# Side chains at the interface between a minibinder and cupin

The target was a bacterial cupin, possibly one domain of the protein.

Target sequence: MPVIESADAPIFEAPFMTAVGLAAPSRGSTENSVWRFIMHPGNPGHAHAVSREEIFVALSGQASVTIDGETREFHAGDTLIVPPHTVFSVSVPGDEPFEAVAILPVGAYAQAPGGAPISPPWAQ

Starting binder sequence: GVRELLREVKRLLRELRRHVEQNDDEPARFVLPDTYQEVASIEADPDADPARVAAIYRTMIRFLRRYLARLAEEARRQ

Predicted structure:
């Protein structure tokens, strides 16, 4: 049954964010990975790029997005489309958490400038 | 100060690395490089506000201590 119940979603924690795994190859998808992420207040955001197009759909709260040197607000209901290999950052300057759904093709990796590539575990 | 806080962050990260090496804990494999990259980004920014940096390191310390305690509890249950 291809319906995955929310109670079975794995949770991945880091100091400034929580990711909730939705779709990934380990959970039955073949082309797309999907997760919810919750960015905690005070998240400083760090610059990185992804190897494939990444799409964010904001669900609640507000974030500040910097891409190609330009900073924009990103509110609940907005959609952000990040092209491959484009350095961007998302920060949460306010006091409320920011939550979004992220979509990334299977096999993509993230990489900070000067850093090693990282494959997000929630997308495996 | 900031230097003492960073020293504690690094100590906790070494402890987490030892756990990952012994237990093949996949979520912890993400926490290590993510936190190291955040520290590197902070250290590379000469204009970073020391009070803000201290707050970030304190948040990292609080998270890492809680995370390690949870891993230790889970290990006892297995």
């Amino acid at each position: 049954m291809p319906v995955i119940e929310s109670a079975d979603a794995p949770i991945f924690e880091a100091p400034f964010m929580t990711a909730v795994g939705l779709a990934a190859p380990s959970r039955g998808s073949t082309e797309n990975s999907v997760w919810r992420f919750i960015m905690h207040p005070g998240n400083p955001g760090h610059a990185h790029a992804v190897s494939r197009e990444e799409i964010f759909v904001a669900l609640s709260g507000q974030a500040s997005v910097t891409i190609d040197g330009e900073t924009r607000e990103f509110h609940a209901g907005d959609t952000l489309i990040v092209p491959p290999h484009t350095v961007f950052s998302v920060s949460v300057p306010g006091d409320e958490p920011f939550e979004a759904v992220a979509i990334l093709p299977v096999g993509a990796y993230a990489q900070a400038p000067g850093g090693a590539p990282i494959s997000p575990p929630w997308a495996q | 100060g900031v230097r003492e806080l960073l020293r504690e962050v690094k100590r906790l990260l070494r402890e987490l690395r030892r756990h990952v090496e012994q237990n093949d804990d996949e979520p912890a494999r993400f926490v290590l490089p993510d936190t190291y990259q955040e520290v590197a980004s902070i250290e590379a920014d000469p204009d970073a506000d020391p009070a803000r940096v201290a707050a970030i390191y304190r948040t990292m310390i609080r998270f890492l201590r809680r995370y390690l305690a949870r891993l230790a509890e889970e290990a006892r249950r297995q």

All structures and binding outcomes here were computed rather than measured.

## Polar positions on helices 2 and 3

The first candidate carried isoleucine in place of Thr35 on binder helix 2 and tyrosine in place of Arg70 on helix 3. Its predicted binding showed a large loss against the starting sequence, which remained the parent. Thr35 had grazed target Pro15, and Arg70 had formed a salt bridge with target Glu13, which uncharged tyrosine cannot reproduce. The candidate could not be placed reliably on the target, and neither mutation could be blamed alone.

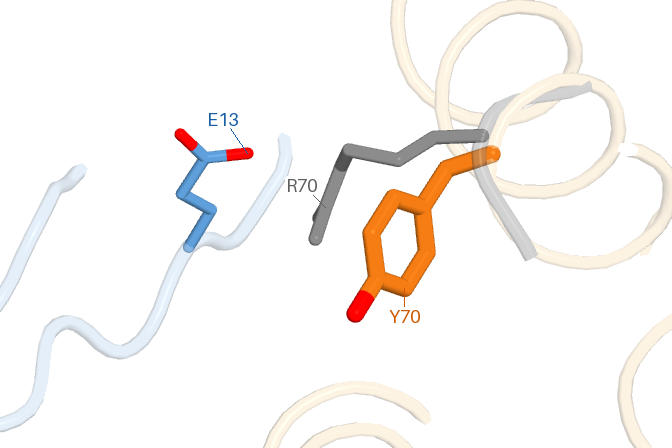
Tyrosine (orange) in place of binder Arg70 (gray), overlaid on the parent's pose, with target Glu13 (blue). The close-ups each come from a single predicted structure, whose polar contacts are dashed; a bond that most other predictions lack is treated as absent in the text.

Isoleucine in place of Glu38, on helix 2, raised predicted binding greatly. Glutamate had hydrogen-bonded to target His46, whereas isoleucine packed against target Pro44. A nonpolar side chain probably suited the proline ring and avoided the cost of partly burying a charge. This candidate became the parent sequence.

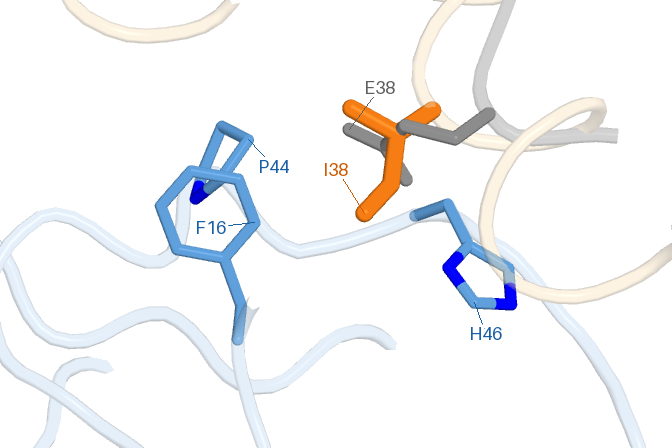
Isoleucine in place of binder Glu38, with target Phe16, Pro44 and His46.

## Around target Phe12 to Phe16

With serine in place of Thr59, on helix 3, the prediction came out behind the parent. Both side chains met target Phe16, but binder Met60 lost contact with target Pro15. Threonine's extra methyl group may have fitted the aromatic ring more snugly.

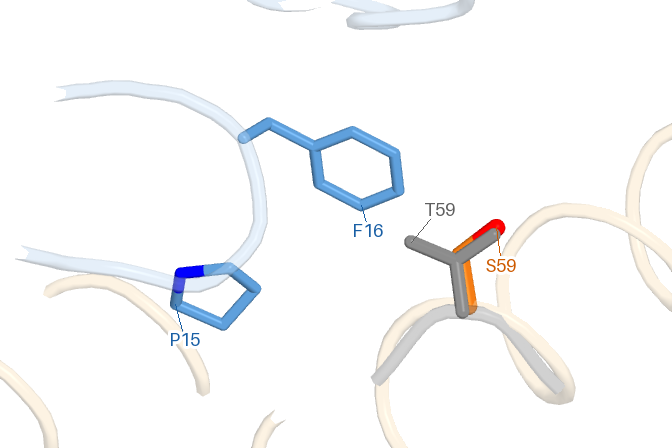
Serine in place of binder Thr59, with target Pro15 and Phe16.

For lysine in place of Phe63, on helix 3, the computed result was a large loss. Phenylalanine had lain across target Glu13, Ala14 and Pro15, and no dependable binding arrangement emerged without it. A flexible, charged chain was probably a poor substitute for that broad nonpolar face, even near a glutamate.

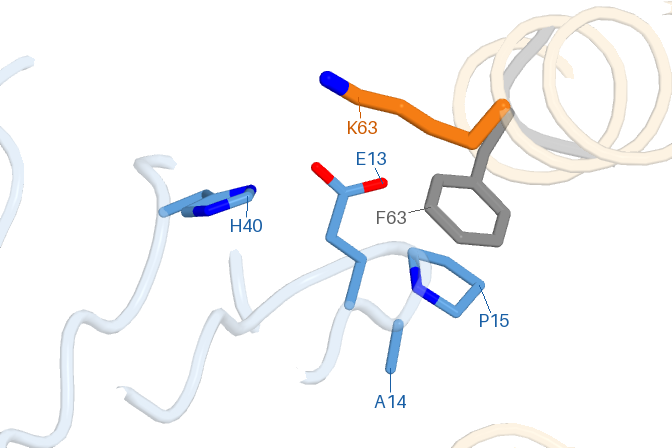
Lysine in place of binder Phe63, overlaid on the parent's pose, with target Glu13, Ala14, Pro15 and His40.

Isoleucine in place of Pro27 on helix 2, with phenylalanine in place of Met60 on helix 3, lowered predicted binding. Position 27 still met target Phe12, and position 60 target Pro15 and Phe16. Elsewhere, binder Phe30 exchanged target Ala14 and Met17 for Ile118, and binder Val31 reached target Pro15, suggesting that helix 2 had settled less favorably.

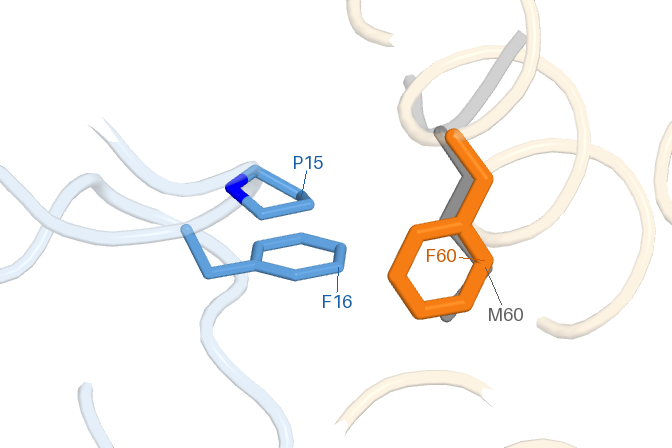
Phenylalanine in place of binder Met60, with target Pro15 and Phe16.

Methionine in place of Arg70 was expected to trail the parent. The salt bridge to target Glu13 vanished, and methionine found no lasting partner. Binder Pro27 and Met60 also lost target Phe12 and Pro15, respectively. A long side chain without the charge was apparently not enough.

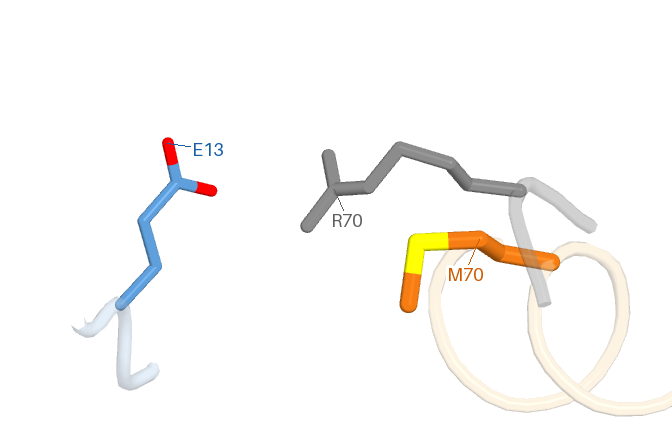
Methionine in place of binder Arg70, with target Glu13.

Binding was modelled for phenylalanine in place of Thr59, and the result was a loss. The ring kept target Phe16 and added Pro15, while binder Met60 lost that same proline. The larger residue may simply have crowded its neighbor.

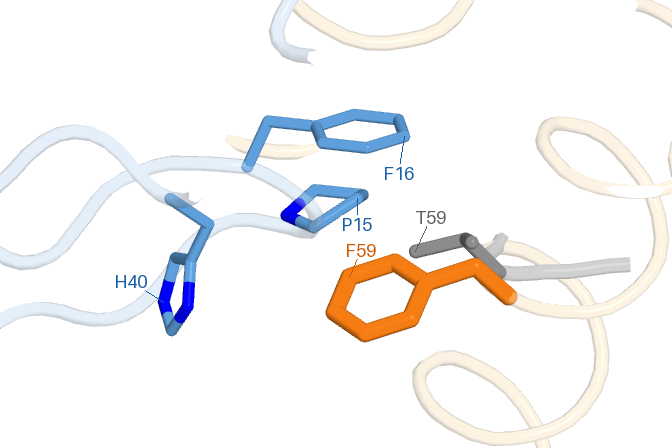
Phenylalanine in place of binder Thr59, with target Pro15, Phe16 and His40.

Together, leucine in place of Thr35 and valine in place of Ile38 lowered predicted binding sharply. The parent residues had brushed target Pro15 and rested on target Pro44, respectively, but the new complex was too uncertain to show contacts. Crowding at 35 and shorter reach at 38 were both possible causes.

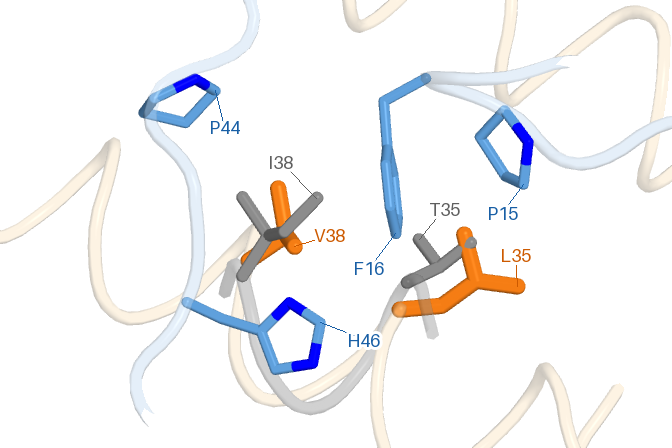
Valine in place of binder Ile38 and leucine in place of Thr35, with target Pro15, Phe16, Pro44 and His46.

A candidate with tyrosine in place of Ser41, on helix 2, and valine in place of Thr59 was predicted to fall behind the parent. Position 41 traded a faint contact with target His46 for equally faint ones with Pro44 and Gly45. Valine, shaped like threonine but lacking its hydroxyl, still met target Phe16. These contacts left the loss unexplained.

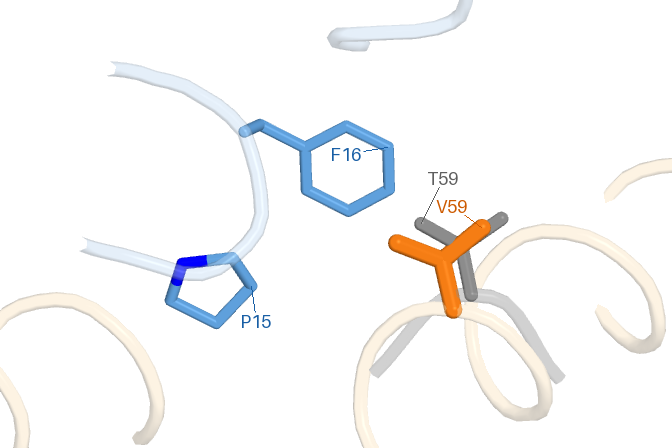
Valine in place of binder Thr59, with target Pro15 and Phe16.

## The middle of helix 2

For tyrosine in place of Pro33 with alanine in place of Asp34, computed binding was about level with the parent, which was retained. Tyrosine leaned on target Ile118 as proline had. Alanine gave up aspartate's marginal contacts with target Ala14, Pro15, Met17 and His46. Either both mutations mattered little or their effects cancelled.

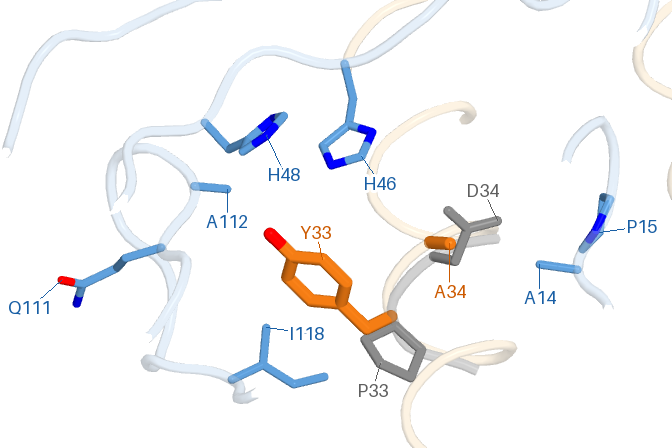
Tyrosine in place of binder Pro33 and alanine in place of Asp34, with target residues including His46, His48 and Ile118.

Glycine in place of Gln37 kept predicted binding roughly steady and was not carried forward. Glutamine had packed against target His46 and Ala112, while glycine only skimmed His46. A new hydrogen bond from binder Asp34 to that histidine may have compensated.

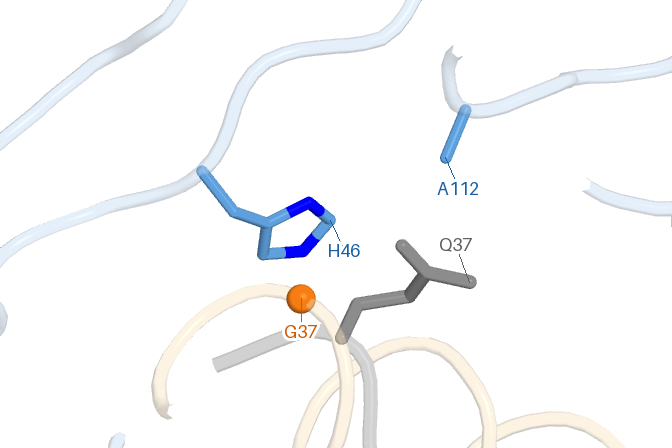
Glycine in place of binder Gln37, with target His46 and Ala112.

## The nonpolar face of helix 3

Tryptophan in place of Phe63 came out behind the parent in the prediction. It covered the same target residues, Glu13, Ala14 and Pro15, but binder Arg70 lost its salt bridge, and binder Pro27 and Met60 lost target Phe12 and Pro15. Binder Val31 gained target Ala14, so the larger ring may have shifted both helices.

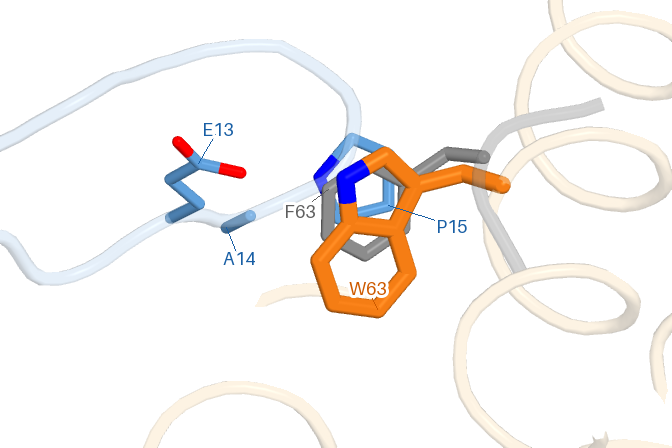
Tryptophan in place of binder Phe63, with target Glu13, Ala14 and Pro15.

The modelled result for leucine in place of Ile56 was near parity, and the parent stayed unchanged. Both isomers lay against target Phe16 and Pro44, suggesting that this spot accepted either branching pattern in a nonpolar residue of this size.

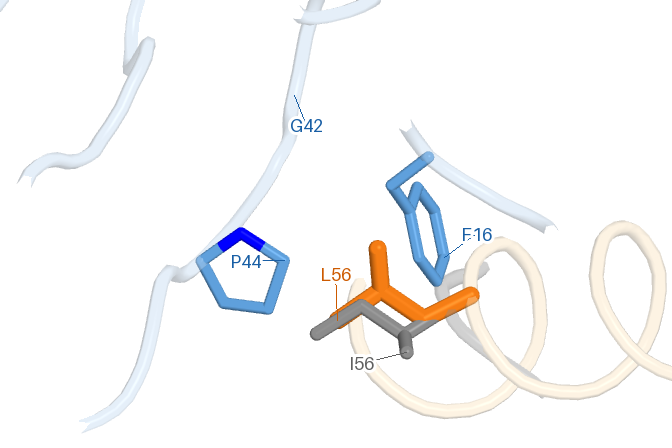
Leucine in place of binder Ile56, with target Phe16, Gly42 and Pro44.

## Helix 2 and the target's loops

Proline in place of Glu26 with alanine in place of Ser41 raised predicted binding, and both entered the parent sequence. Position 26 still only grazed target Pro121, and the light contact at 41 moved from target His46 to Gly45. Binder Asp34 gained a hydrogen bond to target His46, and binder Val31 replaced Phe30 against target Ala14. Meanwhile, binder Met60 lost target Pro15 and the Arg70 salt bridge opened, so neither contact was indispensable. Proline often suits a helix's start and alanine its body, so the benefit may have come through the helix itself, though neither mutation was tested alone.

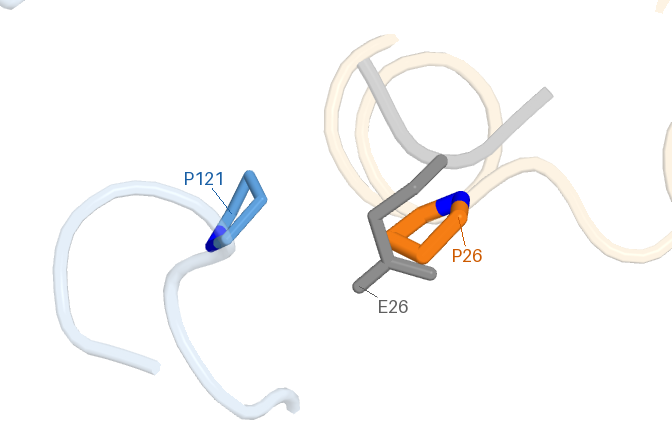
Proline in place of binder Glu26, with target Pro121.

Tryptophan in place of Pro33 was predicted to come out far ahead, and it joined the parent sequence. Proline had reached only target Ile118, whereas tryptophan also packed against target His46 and His48. Its broad indole ring probably bridged these loop surfaces, and removing a proline from within the helix may also have helped.

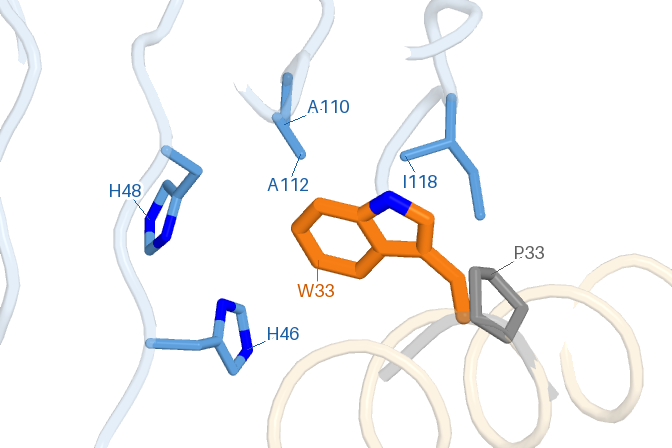
Tryptophan in place of binder Pro33, with target His46, His48, Ala110, Ala112 and Ile118.

For isoleucine in place of Phe30 with methionine in place of Thr35, the computed result was a loss. Position 30 kept target Pro121 and Trp122 but exchanged Met17 for Ile118, and methionine pressed on target Pro15, which threonine had hardly reached. Losing the aromatic ring, adding bulk at 35, or both could have been responsible.

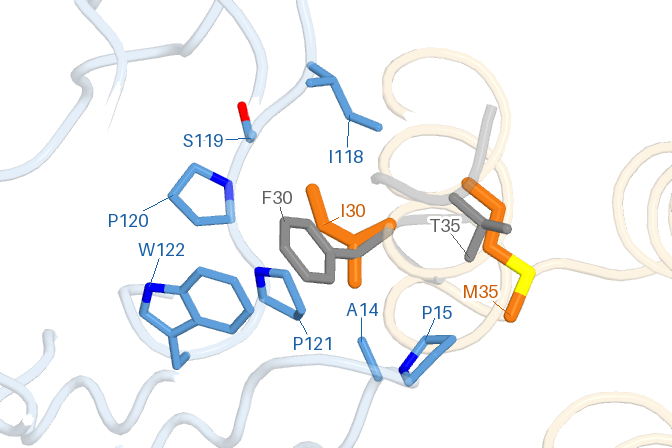
Isoleucine in place of binder Phe30 and methionine in place of Thr35, with target residues including Pro15, Ile118, Pro121 and Trp122.

Leucine in place of Trp33 with valine in place of Gln37 lowered predicted binding. Leucine held target Ile118 but reached neither histidine. Valine kept target His46 and added Ala112, while binder Ile38 lost target Pro44. The smaller surface at 33 was a plausible cause, though valine, which favors helices less than glutamine, may have contributed.

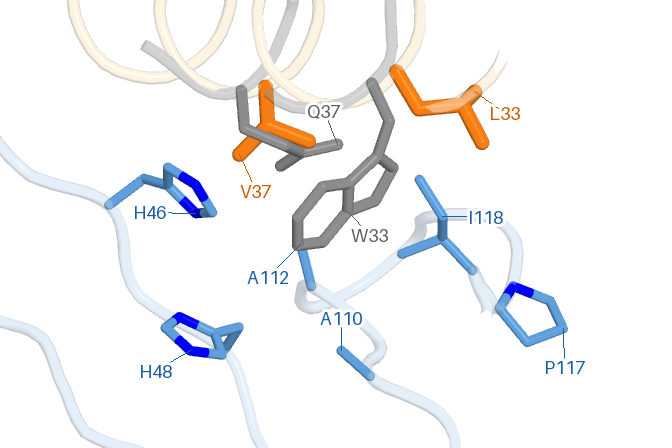
Leucine in place of binder Trp33 and valine in place of Gln37, with target residues including His46, His48, Ala112 and Ile118.

Tyrosine in place of Gln37 was expected to bind about as well as the parent and was not kept. It retained target His46 and added Ala112, and binder Phe30 regained target Ala14. As with glycine, side-chain size here seemed to matter little.

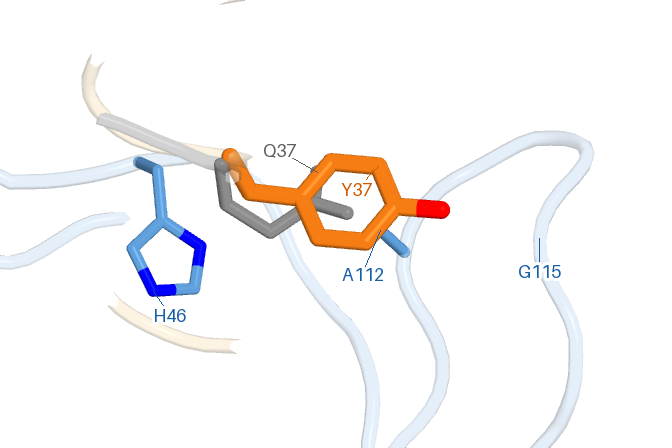
Tyrosine in place of binder Gln37, with target His46, Ala112 and Gly115.

## The interface as a whole

The best candidate carried proline in place of Glu26, tryptophan in place of Pro33, isoleucine in place of Glu38 and alanine in place of Ser41. Its predicted binding ranked far above the start, and its interface was modelled with confidence.

Final binder sequence: GVRELLREVKRLLRELRRHVEQNDDPPARFVLWDTYQIVAAIEADPDADPARVAAIYRTMIRFLRRYLARLAEEARRQ

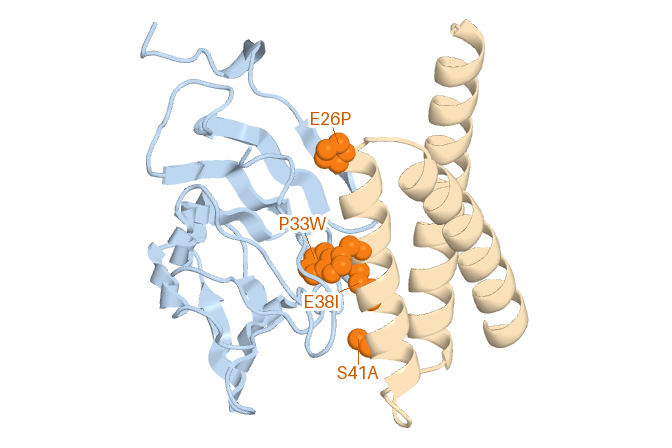
The final complex, with the target pale blue, the binder pale orange and side chains that differ from the start as orange spheres.

On binder helix 2, the predictions most clearly favored tryptophan at 33, spanning target His46, His48 and Ile118, and nonpolar isoleucine at 38, against target Pro44. Around these, binder Phe30 covered target Met17, Pro121 and Trp122, and binder Asp34 hydrogen-bonded to target His46. Binder Pro26 and Ala41 were favored as a pair, while position 37 tolerated both glycine and tyrosine.

On helix 3, the predictions favored phenylalanine at 63 over target Glu13 to Pro15, threonine at 59 against target Phe16, and isoleucine or leucine at 56. Arginine was preferred to methionine at 70, although its salt bridge was absent from the final model. They argued against lysine or tryptophan at 63 and against shrinking or enlarging binder Thr59. Larger nonpolar residues at 35 also warranted caution: every candidate carrying one fell behind, though always alongside another mutation.